A nanobody against a DUF2969 domain-containing protein

The target was a DUF2969 domain-containing protein from Lactobacillaceae, with the sequence: MRKKNQNFDVDLVEGDKQIQVLVDKKPVGHIEQADRGFVGYFGQQAVINQAKNQDEALQAILASFNLYQ

The binder was a nanobody, numbered here sequentially along its chain, that began as: EVQLLESGGGEVQPGGSLRLSCAASGFTISSYAMSWYRQAPGKQREWVSTILRSGNTLYAESVKGRFTISRDNAKNTLYLQMSSLRAEDTAVYYCATNLGKLIRLSYNGQDYWGQGTLVTVKP

Predicted starting complex, target first:
Amino acid sequence: MRKKNQNFDVDLVEGDKQIQVLVDKKPVGHIEQADRGFVGYFGQQAVINQAKNQDEALQAILASFNLYQ
Amino acid sequence: EVQLLESGGGEVQPGGSLRLSCAASGFTISSYAMSWYRQAPGKQREWVSTILRSGNTLYAESVKGRFTISRDNAKNTLYLQMSSLRAEDTAVYYCATNLGKLIRLSYNGQDYWGQGTLVTVKP
Repeated sequence: MRKKNQNFDVDLVEGDKQIQVLVDKKPVGHIEQADRGFVGYFGQQAVINQAKNQDEALQAILASFNLYQ
Repeated sequence: EVQLLESGGGEVQPGGSLRLSCAASGFTISSYAMSWYRQAPGKQREWVSTILRSGNTLYAESVKGRFTISRDNAKNTLYLQMSSLRAEDTAVYYCATNLGKLIRLSYNGQDYWGQGTLVTVKP
């Protein structure tokens, strides 16, 4: 018998100044542009301060989410 | 009427390259996030890449560094340039959108889908 793996659904909401990140429809963080790159927040904690692009910030947020599962 | 039509699929050797196209009609692609998904035989459809309204790009970890999403706003066409192809990239590739600010990185919840184009990477 095959076991089903659980996957988490990730959604983004692209706003004018930030991208909100949701996992399974719940807000988990956001990405915003700052003077020296992008800042990724998991909850209210910055988990990356100088991401080169929004993708790097997103991956840092998701890595943080996975650690707290 | 909103339509998405993929093309460019085919057979390729491992390490090869293909460029997929998604011709959009009924809306302006630069006004919304646009995504690529793929579905391998017997597997669940999975997110591959998204280009945001801003032009910024996002990629699944499995394709990062090998695939490039882009768009040509004058042609209203989305592209996926695939390189360094592997057997695990064999799938039907779909473009999709919600025509909104919501960007789904999982397969459930996209409102508009193309019919797909098959990419086969030979063993």

All structures and binding changes came from computational prediction, and none was measured.

The first trial was Ile103Val, in the binder's CDR3. Ile103 lay against target Leu12, and their backbones shared a hydrogen bond. No effect on affinity was expected, and the starting design remained the parent sequence. Valine kept both interactions, although some contacts with target Leu12 and Glu14 shifted elsewhere. A slightly smaller branched hydrocarbon apparently served about as well.

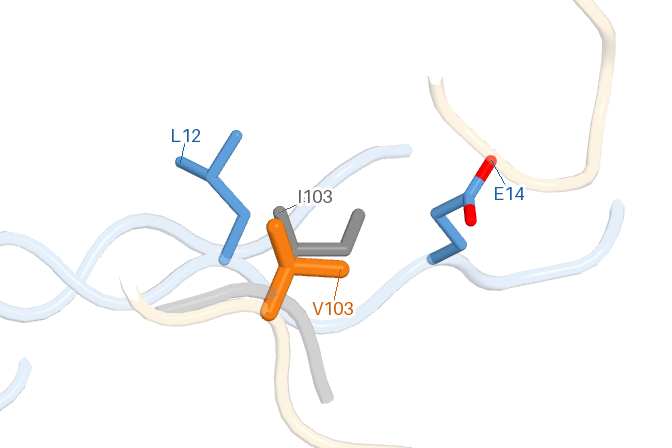
Ile103Val, with the old side chain in gray, the new one in orange, and target Leu12 and Glu14 in blue. Here and below, any dashes link polar atoms that lie close in one sampled model; some don't hold up in repeat predictions, and the text doesn't count them.

Ile103Asn placed a polar amide at the same position beside target Leu12. It was evaluated for its effect on binding, and the prediction was unfavorable. No reliable complex emerged. Since asparagine offers the same backbone groups as isoleucine and valine, the likely loss was the nonpolar surface that covered the target leucine.

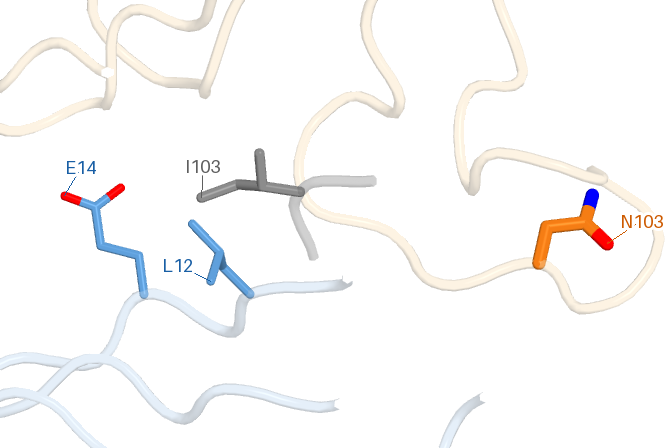
Ile103Asn, superimposed on the parent complex, with target Leu12 and Glu14.

Leu58Thr shortened a CDR2 residue that rested on Asp55 and Leu58 of a target helix. Introduced into this binder, it was a predicted setback for binding. The variant could not be placed with confidence, but threonine, being smaller and more polar, may have covered the helix less well.

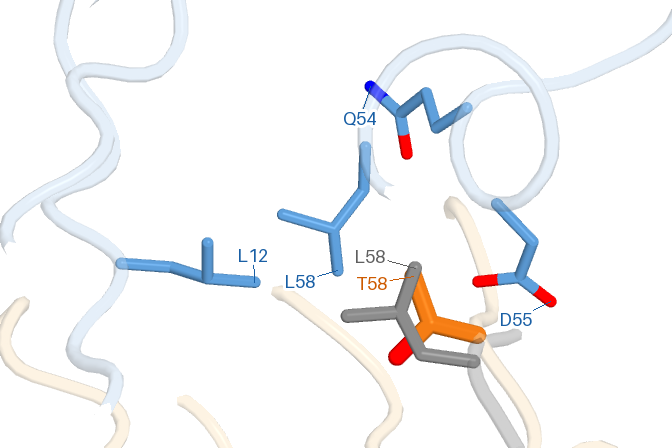
Binder Leu58Thr with target Leu12, Gln54, Asp55 and Leu58.

Leu52Arg brought a positive charge to a CDR2 position that leaned on target Glu14. The predicted effect on affinity was detrimental. The binding geometry was uncertain, leaving no evidence of a new salt bridge. Binder Arg53 already paired with that glutamate, so a second arginine may have added repulsion while removing useful nonpolar surface.

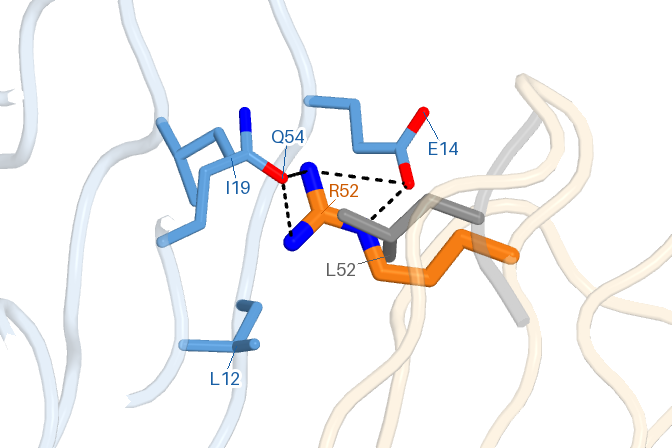
Leu52Arg with target Leu12, Glu14, Ile19 and Gln54.

Arg104Trp replaced a CDR3 arginine that lay along target Asp11 and formed a salt bridge with it, while also sitting near the like charge of target Lys25. The computed verdict on binding was unfavorable. No dependable arrangement was found. Relief from the lysine's repulsion perhaps failed to offset exchanging the aspartate's charged partner for a bulky, mostly nonpolar ring system.

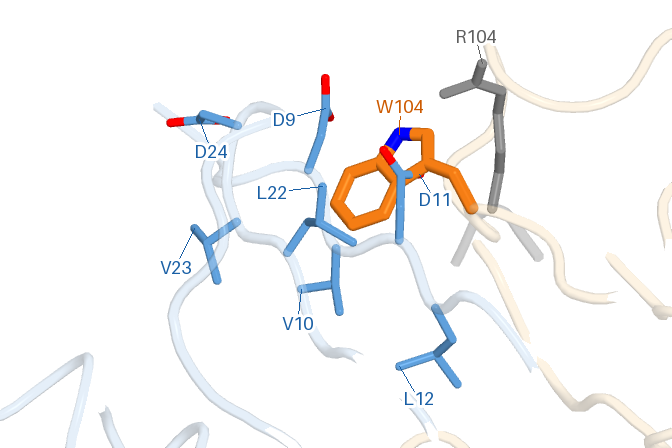
Arg104Trp, superimposed on the parent complex, with target residues including Asp9, Val10, Asp11 and Leu12.

Leu52Ala + Leu105Arg changed both loops. Binder Leu52 touched target Glu14, while Leu105 made a backbone hydrogen bond with target Val10 and nestled against Val10 and Leu12. Together the substitutions were a setback for modelled binding. The contacts could not be established. Either shrinking residue 52 or bringing a charge onto a hydrophobic patch could have been responsible.

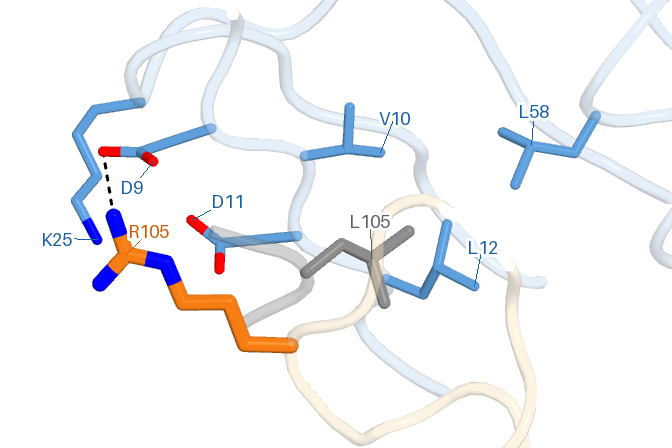
Leu105Arg with target Asp9, Val10, Asp11, Leu12, Lys25 and Leu58.

Arg104Phe exchanged the salt-bridge partner of target Asp11 for a ring smaller than tryptophan's. The expected effect on affinity was detrimental. The binder's placement was again doubtful. Phenylalanine has no side-chain hydrogen-bond donor, and the two results suggested that a largely hydrophobic ring was a poor neighbor for this carboxylate.

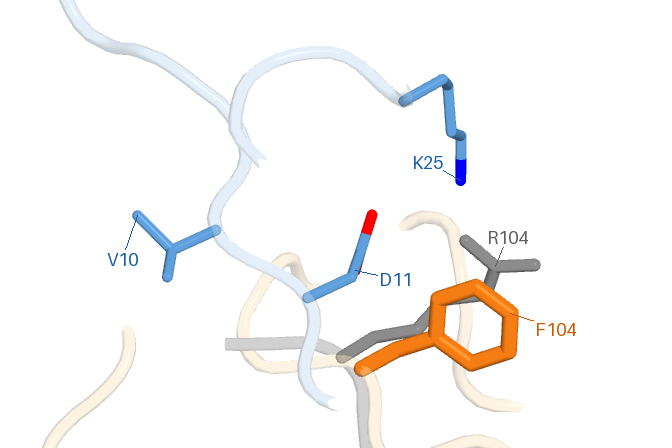
Arg104Phe with target Val10, Asp11 and Lys25.

Leu58Arg put a long cationic side chain where the binder's leucine met target Asp55 and Leu58. Its effect on binding was evaluated, and the prediction was unfavorable. There was no trustworthy structure to inspect. Despite the nearby aspartate, this partly hydrophobic site may have made it too costly to strip water from a charged group.

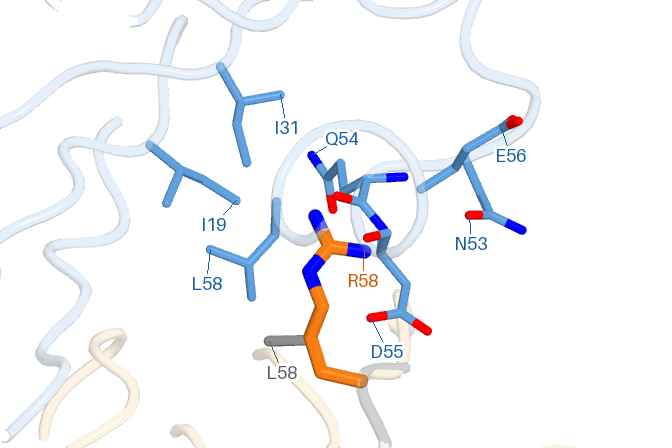
Binder Leu58Arg, superimposed on the parent complex, with target residues including Ile19, Gln54, Asp55 and Leu58.

Lys101Pro altered a CDR3 residue whose only contact was a hydrogen bond between its backbone and that of target Glu14. In this binder it was a predicted improvement for binding, and the variant became the parent sequence. Proline kept the bond, which it can accept through its carbonyl, and added contact with target Val13. Binder Arg53 meanwhile moved its salt bridge from target Glu14 to Asp16. The ring probably helped by holding the loop in a shape suited to the target strand.

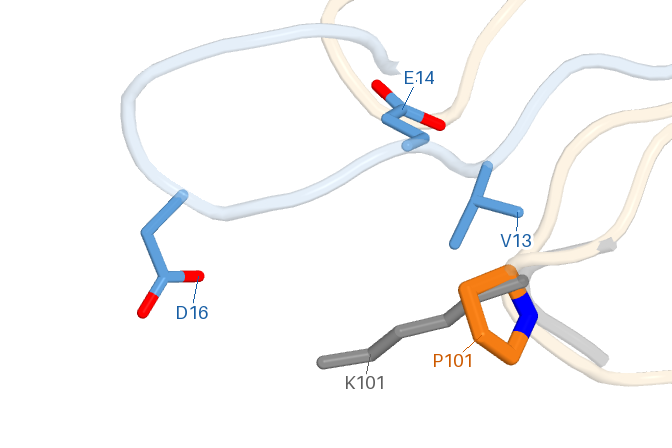
Lys101Pro with target Val13, Glu14 and Asp16.

Leu58Ile + Pro101Met replaced the binder leucine, now resting on target Gln54 and Asp55, and the proline beside target Val13 and Glu14. The computed effect on affinity was detrimental. Ile58 reached only Asp55, and Met101 kept the backbone bond but lost Val13. Binder Arg53 returned from target Asp16 to Glu14. Both positions gave up packing, so neither could be blamed alone.

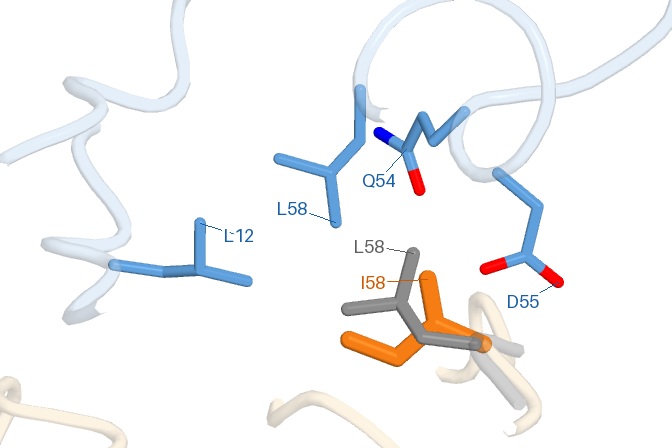
Binder Leu58Ile with target Leu12, Gln54, Asp55 and Leu58.

Pro101Leu changed only the proline that touched target Val13 and bonded to the Glu14 backbone. For binding to the target, the prediction was unfavorable. The complex was poorly defined. Leucine could have supplied ample nonpolar surface, which suggested that proline's advantage lay in its shape and backbone restraint.

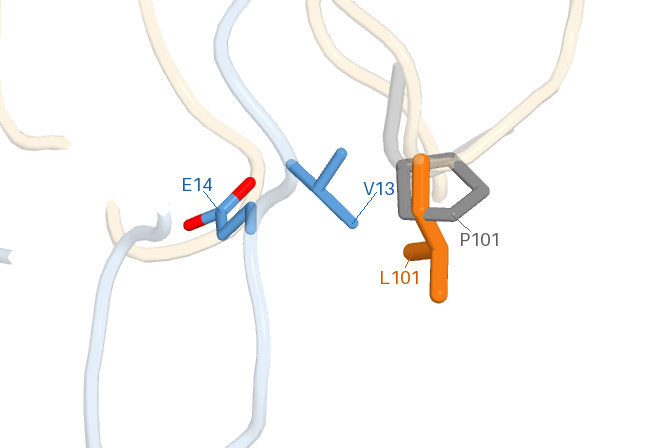
Pro101Leu with target Val13 and Glu14.

Ser106His enlarged a CDR3 residue that, in the parent sequence, sat against target Asp9. Its introduction was an improvement for predicted binding, and it was carried forward with Pro101. Histidine touched both Asp9 and Val10 of the target, and binder Ser54 gained a hydrogen bond to target Glu14. The imidazole ring plausibly covered more surface while staying polar enough for an acidic neighborhood.

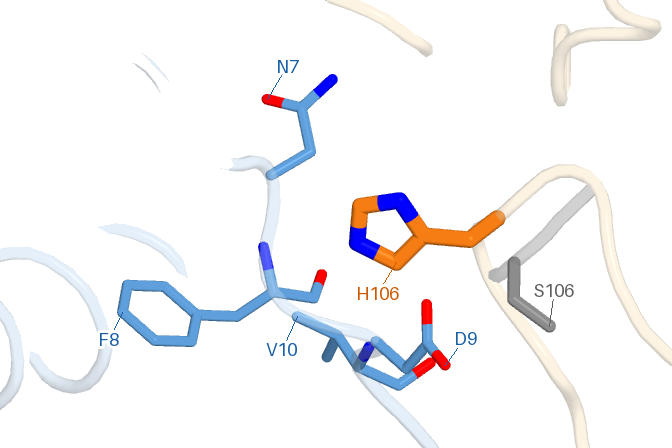
Ser106His with target Asn7, Phe8, Asp9 and Val10.

Leu58Tyr set a phenolic ring where the binder's leucine contacted target Gln54 and Asp55. The predicted effect on affinity was strongly detrimental. Yet tyrosine reached target Leu12, Gln54, Asp55 and Leu58 and hydrogen-bonded to Gln54. Elsewhere, binder Arg53 settled against target Glu14 and lost its salt bridge to Asp16. That loss may have mattered, but the contacts did not readily explain so large a decline.

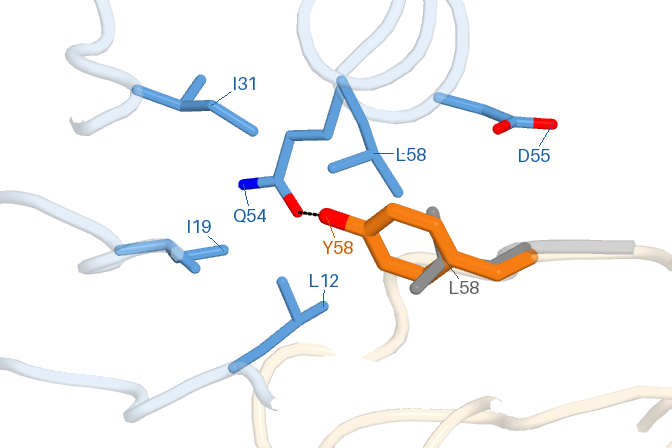
Binder Leu58Tyr with target Leu12, Ile19, Ile31, Gln54, Asp55 and Leu58.

Asn56Tyr + Leu58Phe introduced two aromatic rings into CDR2. Asn56 had touched and hydrogen-bonded to target Gln54, and the leucine had met Gln54 and Asp55. The pair was evaluated for binding, and the prediction was very unfavorable. Tyr56 lay against target Phe38 and Gln54 without the hydrogen bond, while Phe58 extended to target Leu12, Ile19 and Leu58. The salt bridge from binder Arg53 to target Asp16 disappeared again. Broader packing seemingly did not repay the lost polar interactions.

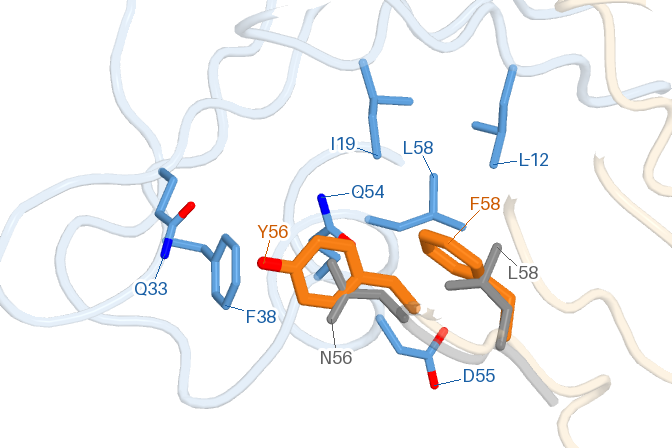
Binder Asn56Tyr + Leu58Phe with target residues including Leu12, Ile19, Phe38, Gln54 and Asp55.

Arg53Leu + Leu58Phe combined the same phenylalanine, at the site facing target Gln54 and Asp55, with removal of the arginine that paired with target Asp16 and bonded through its backbone to Glu14. In this binder the pair was a major setback for expected binding. No convincing binding mode was obtained. Leucine cannot form the salt bridge, but its share of the decline could not be separated from phenylalanine's.

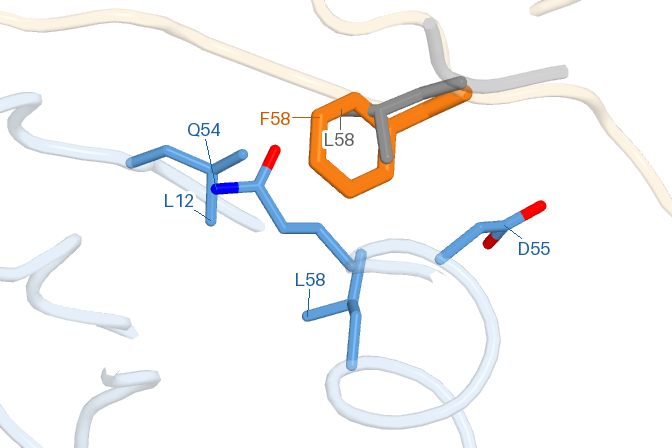
Binder Leu58Phe with target Leu12, Gln54, Asp55 and Leu58.

Leu58Tyr + Arg104His replaced the binder leucine beside target Gln54 and Asp55 and the arginine paired with target Asp11. The predicted effect on affinity was strongly beneficial, and both substitutions entered the parent sequence. Tyr58 made the same contacts as when tried alone, His104 hydrogen-bonded to Asp11, and binder Arg53 kept its bridge to target Asp16. Only His104 distinguished this variant from Leu58Tyr alone, so it made the difference in that background, although it was never tested without the tyrosine. A compact donor may have satisfied the aspartate while letting both loops seat together.

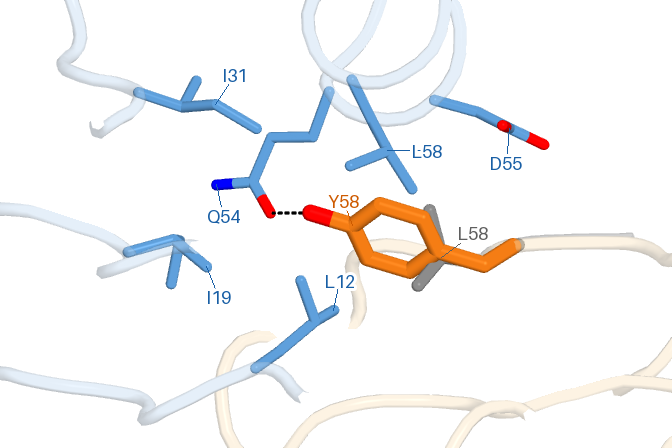
Binder Leu58Tyr among target Leu12, Ile19, Ile31, Gln54, Asp55 and Leu58.

Tyr59His + His104Arg changed a CDR2 residue whose backbone bonded to target Asp55 and restored arginine in place of the histidine bonded to target Asp11. The computed verdict on binding was highly unfavorable. The new contacts were too uncertain to read. The variant recreated the earlier combination of Tyr58 with Arg104, which might account for the result, though His59 could also have contributed.

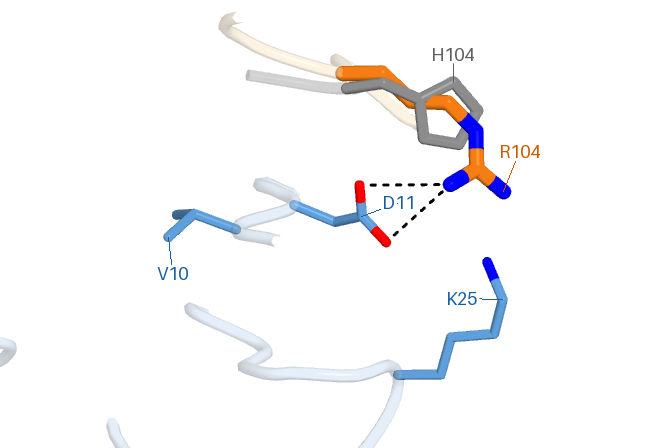
His104Arg with target Val10, Asp11 and Lys25.

Ile103Gln + His104Phe altered neighboring residues, one covering and backbone-paired with target Leu12, the other hydrogen-bonded to target Asp11. Introduced together, they were a severe setback for predicted binding. The binder found no well-defined position. Both echoed earlier mismatches, an amide beside a leucine and a hydrocarbon ring beside a carboxylate, and either may have been costly.

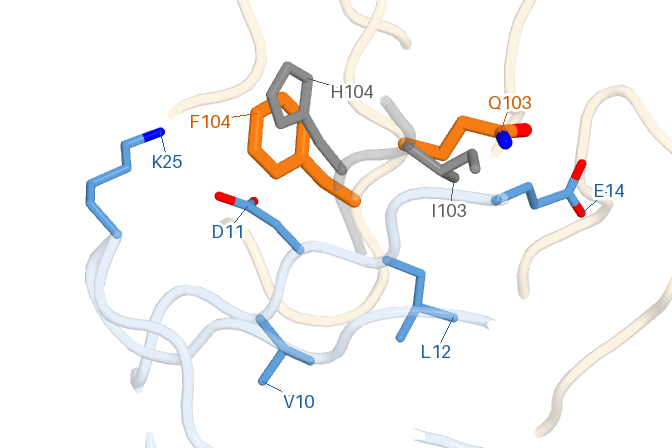
Ile103Gln + His104Phe with target Val10, Asp11, Leu12, Glu14 and Lys25.

Leu102Val trimmed a CDR3 side chain that rested on target Asp11. The expected effect on affinity was strongly detrimental, and the parent sequence was retained. No reliable contacts were available to explain the size of the loss. Valine is shorter and branches closer to the backbone, so it may have lacked the reach or altered the loop's shape.

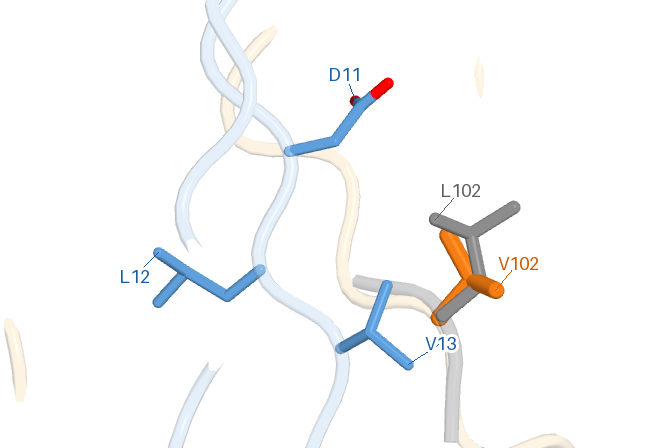
Leu102Val with target Asp11, Leu12 and Val13.

The best design carried Leu58Tyr + Lys101Pro + Arg104His + Ser106His. It was predicted to bind far better than the starting nanobody, with a confidently modelled interface, and its sequence was: EVQLLESGGGEVQPGGSLRLSCAASGFTISSYAMSWYRQAPGKQREWVSTILRSGNTYYAESVKGRFTISRDNAKNTLYLQMSSLRAEDTAVYYCATNLGPLIHLHYNGQDYWGQGTLVTVKP

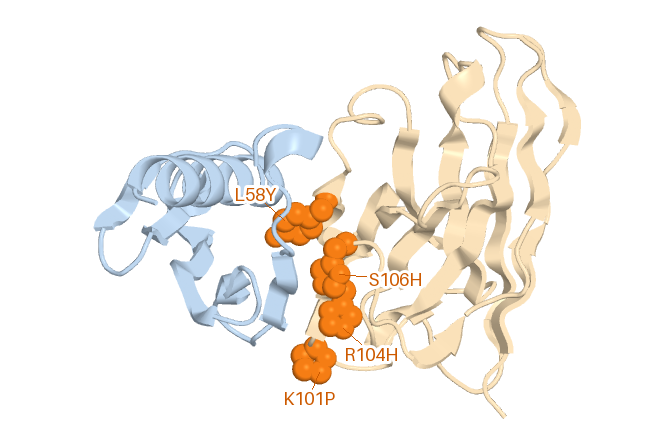
The whole final complex, with the target in pale blue, the binder in pale orange, and the side chains that differ from the start as orange spheres.

The predictions favored a binder whose CDR3 ran along the target strand, with backbone hydrogen bonds from positions 101, 103 and 105 to target Glu14, Leu12 and Val10, respectively. The preferred side chains followed that strand's alternating chemistry. Isoleucine or valine at 103 and leucine at 105 covered its hydrophobic residues, while histidines at 104 and 106 met target Asp11 and Asp9, both hydrogen-bonding to Asp11 in the final model. Leucine was preferred to valine at 102. Proline was favored at 101, probably for its rigidity, as its contact with target Val13 did not persist in the final complex.

In CDR2, the favored design kept Leu52 against target Glu14 and Ile19, Arg53 paired with target Asp16, Ser54 bonded to Glu14, and Asn56 beside target Gln54. The backbone of binder Tyr59 and the framework's Lys64 held target Asp55. At binder position 58, tyrosine spanned the target's helix and strand but was favored only alongside His104; with Arg104, every variant that replaced the leucine fared worse.

The predictions argued against polar amides at 103, largely hydrophobic rings at 104, and arginine placed at 52 or 58 merely because an acidic residue lay nearby. They also gave no automatic reward for more contact: a larger ring in CDR2 had to be judged together with the residues in CDR3.